Engineer: The target is an NlpC/P60 domain-containing protein from unclassified Spirochaetota, possibly just one domain of it.

Target sequence: MKHCASKSTLLFVFLLSCVSNSGSYQDTWRNGWYYNKGDRMKIVRTAKRHLGVRYRNGGSSPDGFDCSGYVMYVYKRNGVLLPRTVKSQYYAGKKISFGTARPGDLIFFKITKKRYSHVGIYVGDGRFIHAPRTGKRVSYADMDKPYWKKRYIGAVTFMQGNRL

The starting design is a 67-residue minibinder: GNEDLFEDPDELLLVLFARARQERGPEEALAEGRRFLRDFGYSDRRIAAYIYLLIKRIEREMRRAQQ

The predicted pose of the binder on its target:
């Protein structure tokens, strides 16, 4: 269906051209929207800064986090708005294999009957940081432990890496 | 139909925005959004509605980033 893209796409391109013909629009798109390899360290640093914060179902602030609330908060502190739920976070990122996961990428697990039930922030060397469950605190976990290895369902990225 | 993959329209808009943000330009961002919604079975009418909202969100965020 070719006609689905015609009018709205043309208006969008025209409006952006009118607002940003000075070139600042292109810079804003690149500077405010992409993370490069260096920005991964900022994500990881923020993730580590909140180690020890208690788990709270529905929590999305340093007063207490659930798993996706923690991820949302860490990314928000670094200028990236993510959706609230585990499922939405999974679909918001670009899917990658675990073999290509890099620090800052998100790792997803099935820990309940729901497929998209847990998420953490990969920090390298087979480890991730997460808000695990009620009664626990933000902490490291090891992807090579049988519990997590068995429940792994995928990884996603929000960063372009070292693309030229 | 399968058009209500996400119960909350605001969540879906954030998914679309996060995906759009990873594209190199506005045309690629809109094409990605349409493809995502089409792959999930959204009708052409619903796709057009969400793409309109995505455009408004991108415009707002780009204005904010220029300040």
């Amino acid at each position: 269906m070719k006609h689905c893209a015609s009018k709205s796409t043309l208006l969008f391109v025209f409006l952006l051209s009118c607002v940003s013909n000075s070139g600042s629009y292109q810079d804003t798109w690149r500077n405010g929207w992409y993370y490069n390899k260096g920005d991964r360290m900022k994500i990881v640093r923020t993730a580590k800064r909140h180690l020890g914060v208690r788990y709270r179902n529905g929590g999305s602030s340093p007063d207490g986090f659930d798993c996706s609330g923690y991820v949302m908060y860490v990314y928000k502190r670094n200028g990236v708005l993510l959706p609230r739920t585990v499922k939405s976070q999974y679909y918001a990122g670009k899917k990658i294999s675990f073999g290509t996961a890099r620090p800052g990428d998100l790792i997803f697990f099935k820990i309940t009957k729901k497929r998209y039930s847990h998420v953490g922030i990969y920090v390298g060397d087979g480890r991730f940081i997460h808000a695990p469950r009620t009664g626990k605190r933000v902490s490291y976990a090891d992807m090579d432990k049988p519990y997590w290895k068995k429940r792994y369902i995928g990884a996603v990225t929000f960063m372009q890496g070292n693309r030229l | 139909g399968n058009e209500d993959l996400f119960e909350d329209p605001d969540e879906l808009l954030l998914v679309l925005f996060a995906r759009a943000r990873q594209e190199r330009g506005p045309e690629e961002a809109l094409a990605e959004g349409r493809r995502f919604l089409r792959d999930f079975g959204y009708s052409d009418r619903r796709i057009a509605a969400y793409i309109y909202l995505l455009i408004k969100r991108i415009e707002r965020e780009m204005r904010r980033a220029q300040q």

How does it sit?

Analyst: Every structure and outcome here is a computed prediction, with no binding measured. The binder has three helices. Its opening loop and first helix lie along the target's Pro83 to Ala92 stretch, where binder Glu11 makes hydrogen bonds. The second helix reaches target Trp29 and Tyr91, and the third meets target Phe12, Tyr25, Trp29 and Trp33.

Engineer: Take that as the parent, our best so far. One mutant changes leucine 5 to glutamate, arginine 21 to isoleucine and glutamine 66 to asparagine. On the target, Leu5 touches Lys87, Arg21 hydrogen-bonds to the backbone around Trp33, and Gln66 grazes Ser24 and Thr28. How is predicted binding affected?

Analyst: Very negatively. No reliable pose emerges. Losing the arginine's hydrogen bonds may matter, but the replacements can't be separated.

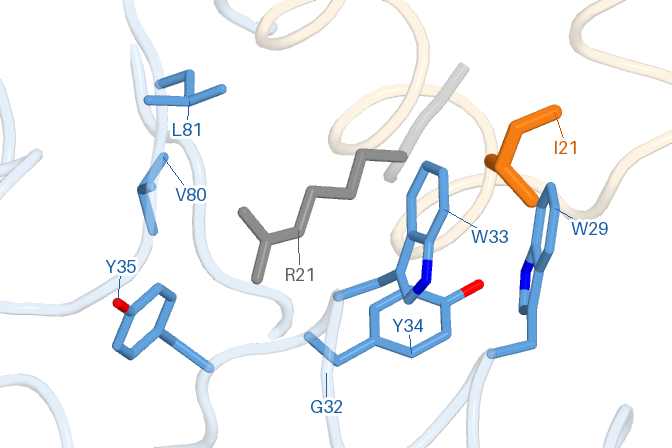
Arginine 21 to isoleucine, laid onto the parent's pose near target Trp33 and Tyr35, with the old side chain gray, the new one orange and target residues blue. Each close-up shows one of several predicted models, with close polar atoms joined by dashes; the text follows the consensus of the predictions, so the two can differ.

Engineer: Next, phenylalanine 6 to alanine, glutamate 23 to aspartate and arginine 34 to glutamine. Phe6 rests on target Ser88 and Tyr91, Glu23 bonds to target Trp29 and Lys94, and Arg34 skims target Ser8. Would swapping the parent for this mutant improve predicted binding?

Analyst: No, a major setback. Its placement is uncertain. Removing the ring and shortening the salt-bridging acid could both contribute.

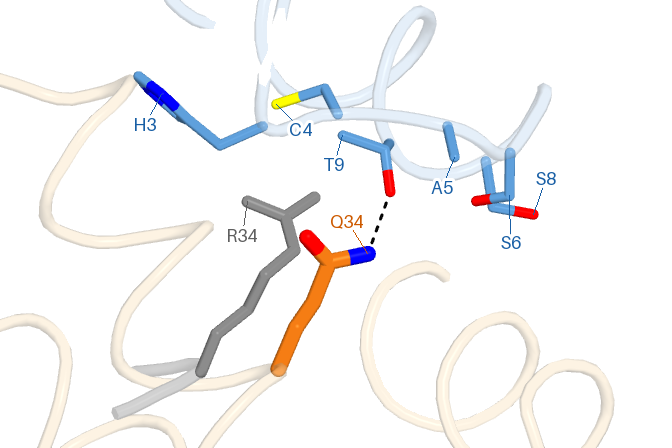
Arginine 34 to glutamine, near target Ser8 and Thr9.

Engineer: Gln22, in the first helix, touches target Lys94 and Phe158 and hydrogen-bonds to Ala92 and Gln160 there. Is glutamine 22 to arginine likely to harm binding?

Analyst: No, it's predicted to help, and this becomes the parent. Arginine keeps the target's Lys94 contact and Ala92 backbone bond while dropping the others. The contacts don't explain the gain, though a positively charged donor generally suits a backbone carbonyl.

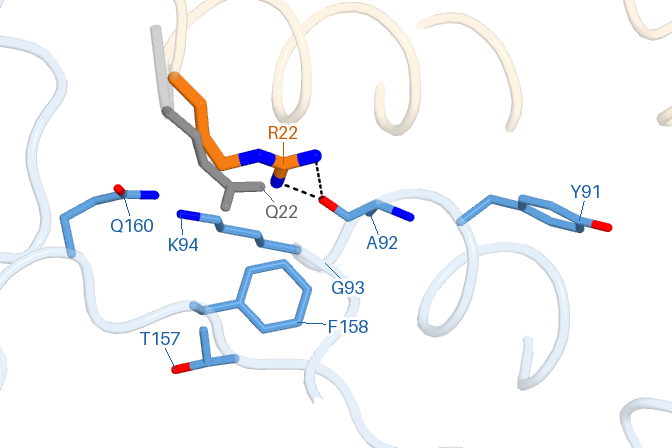
Glutamine 22 to arginine, beside target Ala92 and Lys94.

Engineer: Now arginine 21 to methionine with arginine 24 to proline. Arg21 lies against target Trp33 and bonds to its neighbour Tyr35, while loop residue Arg24 brushes target Gln26 and Trp29. What happens to predicted binding?

Analyst: It improves, so both carry forward. Met21 only grazes target Tyr34 and Tyr35, while Pro24 makes a backbone hydrogen bond to target Trp29. Proline may steady the turn, and methionine may suit the aromatic surroundings, but neither is tested alone.

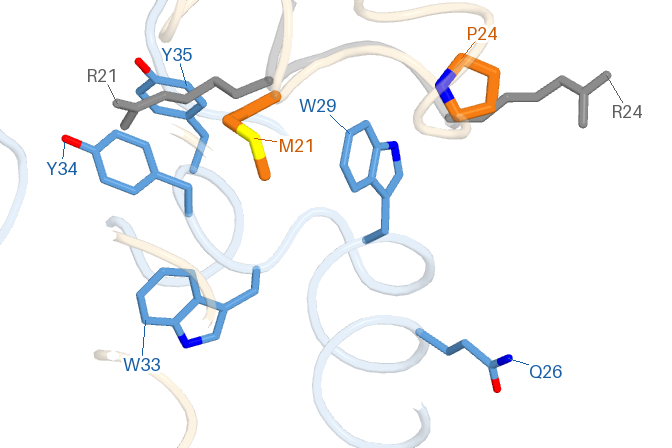
Arginine 21 to methionine and arginine 24 to proline, near target Trp29, Trp33 and Tyr35.

Engineer: Consider glutamate 11 to tyrosine, glutamate 27 to arginine and arginine 34 to asparagine. Glu11 hydrogen-bonds to target Arg84, Thr85 and Ser88, Glu27 touches target Val13, and Arg34 bonds to target Thr9. Would this be a predicted upgrade?

Analyst: No, a severe setback, with no dependable pose. I suspect position 11, since tyrosine can't reproduce a carboxylate's grip on backbone amides and hydroxyls, but it isn't isolated.

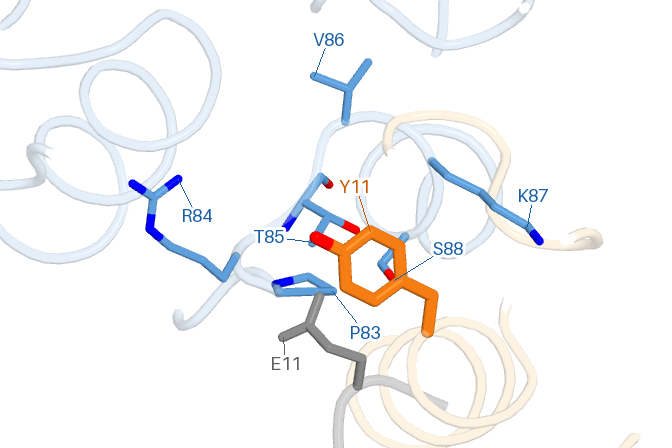
Glutamate 11 to tyrosine, laid onto the parent's pose by target Arg84, Thr85 and Ser88.

Engineer: Phe40, in the second helix, sits against target Tyr91. Is phenylalanine 40 to arginine likely to be harmful?

Analyst: Yes, binding is predicted to weaken. Arginine still reaches that tyrosine, but binder Asp4 loses its backbone bond to target Lys87. A hydrophobic ring probably fits better than a flexible, charged chain.

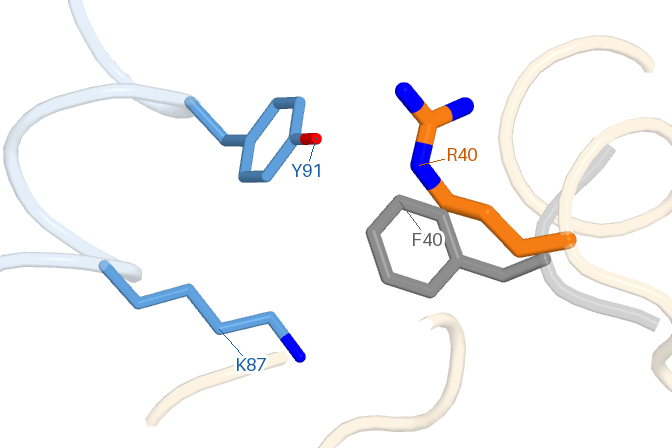
Phenylalanine 40 to arginine, near target Lys87 and Tyr91.

Engineer: Ala65, late in the third helix, touches target Trp33. How does alanine 65 to isoleucine affect predicted binding?

Analyst: It doesn't, really, so the parent stays. Isoleucine adds contact with target Thr28, suggesting room for bulk but little reward.

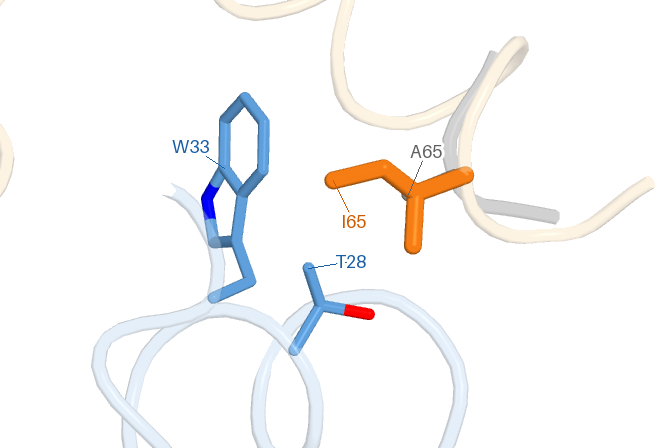
Alanine 65 to isoleucine, beside target Thr28 and Trp33.

Engineer: Try aspartate 4 to glycine, phenylalanine 6 to leucine and arginine 63 to histidine. Asp4's backbone bonds to target Lys87, Phe6 covers target Lys87, Ser88 and Tyr91, and Arg63 skims target Tyr25. Should we expect an improvement?

Analyst: No, a predicted setback. Gly4 and His63 make only faint contact, and Leu6 none that lasts. The opening loop seems to loosen, perhaps helped by glycine's flexibility.

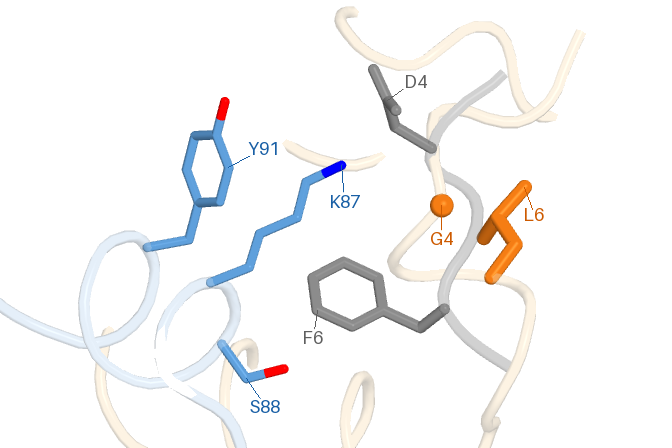
Phenylalanine 6 to leucine and aspartate 4 to glycine, near target Lys87, Ser88 and Tyr91.

Engineer: Arg22 now touches target Tyr35, Gly93 and Lys94 and bonds to the target's Ala92 backbone. Is arginine 22 to tyrosine likely to hurt?

Analyst: Yes, predicted binding falls. Tyrosine touches target Lys94 and Thr157 and bonds to the Met159 backbone instead. Glutamine and arginine both reach target Ala92, so that bond may be worth keeping.

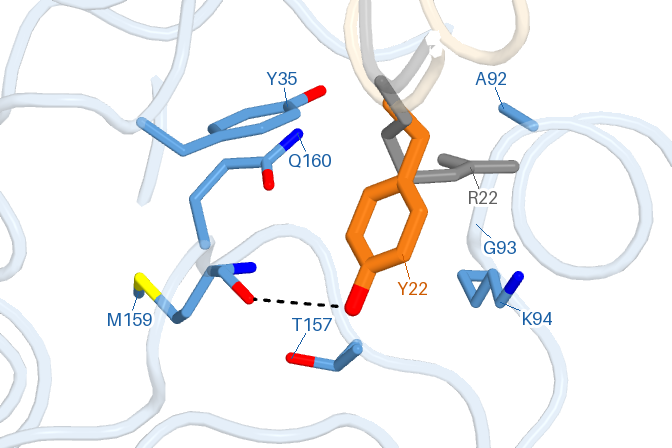
Arginine 22 to tyrosine, among target Ala92, Lys94, Thr157 and Met159.

Engineer: What about phenylalanine 6 to glutamine, glutamate 11 to tryptophan and glutamine 66 to leucine? Phe6 and Glu11 hold the target's Pro83 to Tyr91 stretch, and Gln66 meets target Ser24 and Tyr25. How does predicted binding respond?

Analyst: Very badly, and no convincing pose forms. Again an aromatic displaces Glu11's hydrogen bonds, though the other replacements may share the blame.

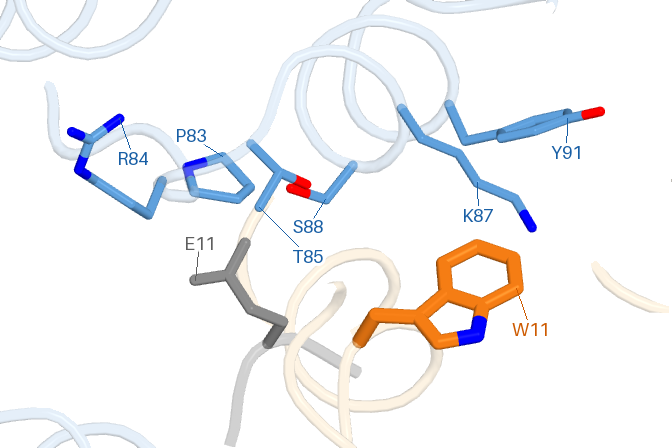
Glutamate 11 to tryptophan, near target Arg84, Thr85 and Ser88.

Engineer: In the third helix, take tyrosine 52 to proline and glutamate 59 to alanine. Tyr52 has no lasting target contact, and Glu59 touches target Phe12. Would this mutant be predicted to beat the parent?

Analyst: No, it's a lateral change, and isn't kept. Pro52 stays clear, while Ala59 grazes target Leu15, Leu16 and Val19. Neither original side chain seems essential.

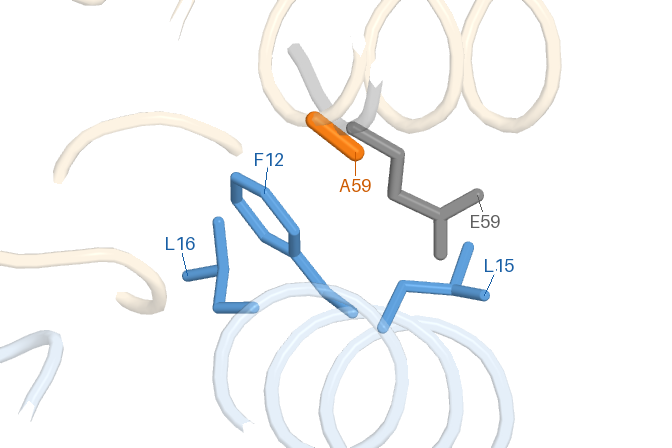
Glutamate 59 to alanine, near target Phe12, Leu15 and Leu16.

Engineer: Pair phenylalanine 6 to isoleucine with phenylalanine 40 to arginine. Both rings touch target Tyr91, and Phe6 also meets target Lys87 and Ser88. Is that likely to be harmful?

Analyst: Yes, weaker binding is predicted. Both new residues touch only that tyrosine. Arg40 is unfavorable alone, so this says little about isoleucine.

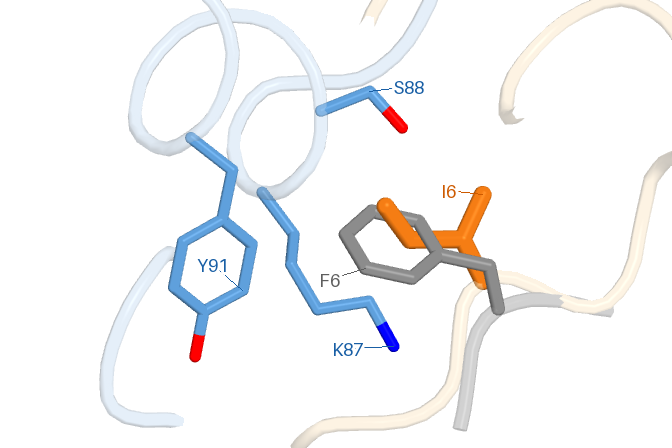
Phenylalanine 6 to isoleucine, beside target Lys87, Ser88 and Tyr91.

Engineer: And alanine 18 to isoleucine with phenylalanine 40 to arginine? Ala18, in the first helix, touches target Tyr35 and Ala92, and Phe40 meets target Tyr91. What is the predicted effect?

Analyst: Strongly negative. The binder shifts. Ile18 reaches target Tyr34, Pro83, Ala92 and Phe158, but Arg40 comes off the target, and binder Glu11 loses its bond to target Thr85. Added bulk may displace a binder already weakened at position 40.

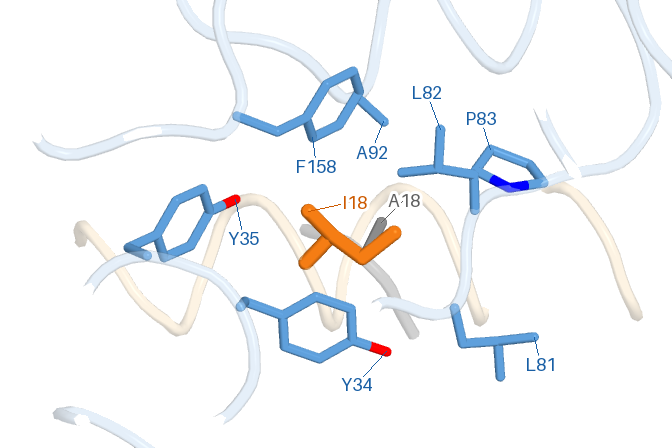
Alanine 18 to isoleucine, among target Tyr34, Pro83, Ala92 and Phe158.

Engineer: Take phenylalanine 6 to serine, leucine 14 to arginine and glutamate 59 to tryptophan. Phe6 lies by target Tyr91, Leu14 on target Pro83, and Glu59 on target Phe12. Would the swap improve predicted binding?

Analyst: No, a setback. Ser6 disengages, Arg14 still touches target Pro83, and Trp59 finds target Leu15 and Val19. That new contact apparently can't offset the loop's loss or a charge at position 14.

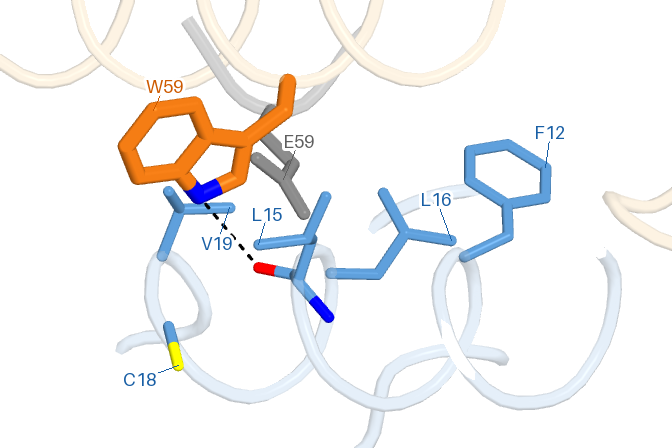
Glutamate 59 to tryptophan, near target Phe12, Leu15 and Val19.

Engineer: Consider leucine 5 to arginine, phenylalanine 6 to isoleucine and alanine 18 to isoleucine. Leu5 brushes target Lys87, Phe6 covers target Lys87, Ser88 and Tyr91, and Ala18 meets target Tyr35 and Ala92. Is this likely to be harmful?

Analyst: No, it's predicted to be beneficial and becomes the parent. Arg5 makes a backbone bond to target Lys87, Ile6 keeps the ring's contacts, and Ile18 fills the space among target Tyr34, Pro83, Ala92 and Phe158. Both isoleucines fare poorly alongside Arg40, so retaining Phe40 may let their hydrophobic contacts pay off. No single replacement can take the credit.

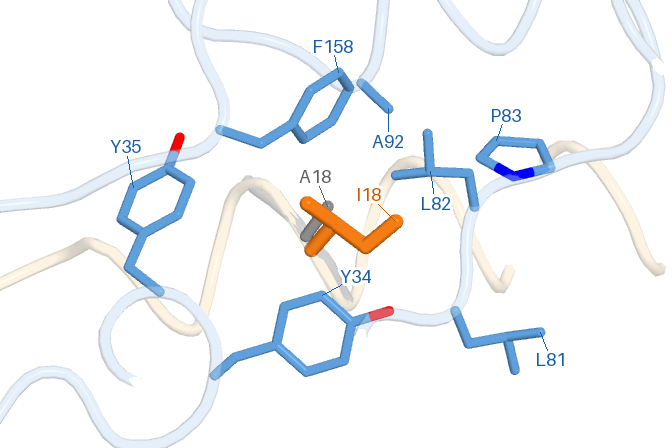
Alanine 18 to isoleucine, with target Tyr34, Pro83, Ala92 and Phe158 around it.

Engineer: Pro26, early in the second helix, rests on target Leu16 and Trp29, and Ala65 on target Trp33. How do proline 26 to serine and alanine 65 to glutamate affect predicted binding?

Analyst: Negatively. Ser26 only skims target Ser20 and Trp29, and Glu65 touches target Thr28 instead of Trp33. Polar groups probably suit these hydrophobic surfaces poorly.

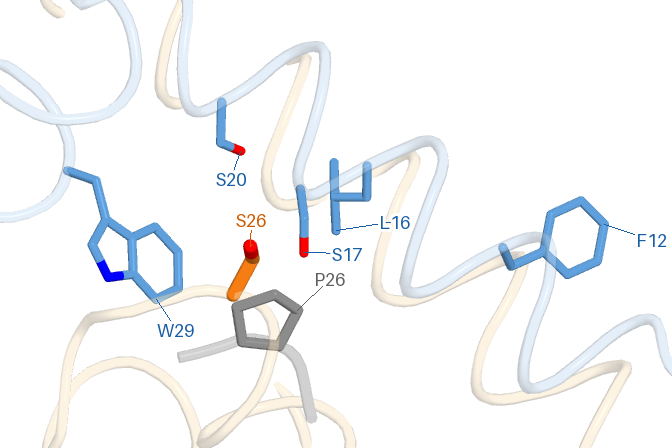
Proline 26 to serine, near target Leu16, Ser20 and Trp29.

Engineer: Glu23's backbone bonds to target Trp29, and Ile58 touches target Phe12 and Trp29. Would glutamate 23 to glutamine with isoleucine 58 to valine be a predicted improvement?

Analyst: No, a sideways move, so the parent stands. Gln23 merely brushes that tryptophan, and Val58 keeps only target Phe12. These conservative replacements seem tolerable despite the thinner contact.

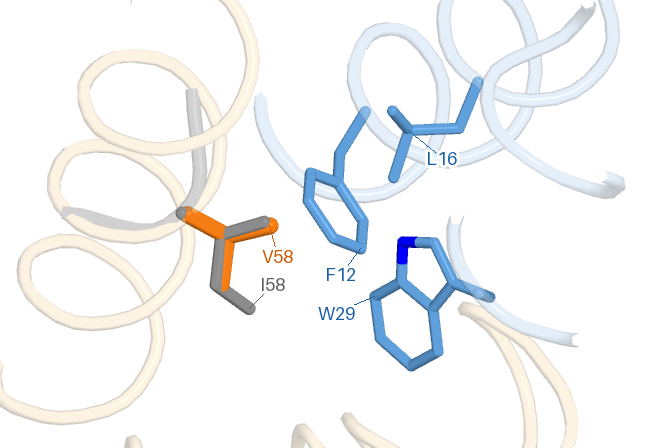
Isoleucine 58 to valine, near target Phe12 and Trp29.

Engineer: Pro24 lightly touches target Trp29, and Glu27 meets target Val13. Are proline 24 to leucine and glutamate 27 to valine likely to hurt?

Analyst: Yes, severely, in the prediction. The binder moves, neither new residue holds a target contact, and binder Glu11 and Pro26 lose interactions. Perhaps the turn and the start of the second helix lose their shape.

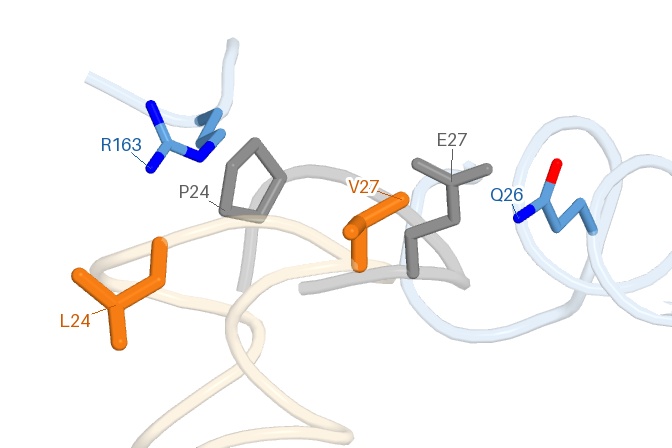
Glutamate 27 to valine and proline 24 to leucine, with the parent laid onto the new pose, and target Gln26 and Arg163 drawn.

Engineer: Which design is best overall?

Analyst: The one carrying Arg5, Ile6, Ile18, Met21, Arg22 and Pro24. It is predicted to bind far better than the start, with a confidently modelled interface.

Its sequence: GNEDRIEDPDELLLVLFIRAMREPGPEEALAEGRRFLRDFGYSDRRIAAYIYLLIKRIEREMRRAQQ

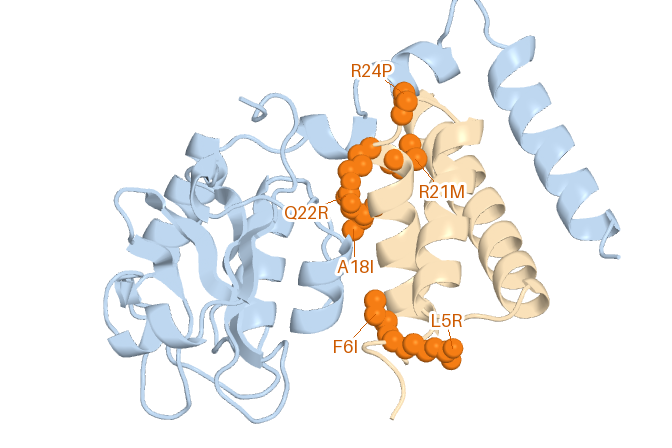
The whole final complex, with the target pale blue, the binder pale orange and side chains that differ from the start as orange spheres.

Engineer: So what does this target want from a binder?

Analyst: The predictions favor glutamate at binder position 11, bonding to target Arg84, Thr85 and Ser88, and arginine at 22, reaching the target's Ala92 backbone. Around target Tyr91 they favor phenylalanine at 40 and isoleucine or phenylalanine at 6. Isoleucine fits at 18 in the mutant that keeps Phe40. Binder Met21, Pro26, Ile58 and Met62 give nonpolar cover around target Trp29, with Pro24 probably shaping the turn.

They disfavor arginine at 40 and tyrosine at 22. On the weaker evidence of combined replacements, they also argue against aromatics at 11, small or polar residues at 6, and giving up the prolines at 24 and 26.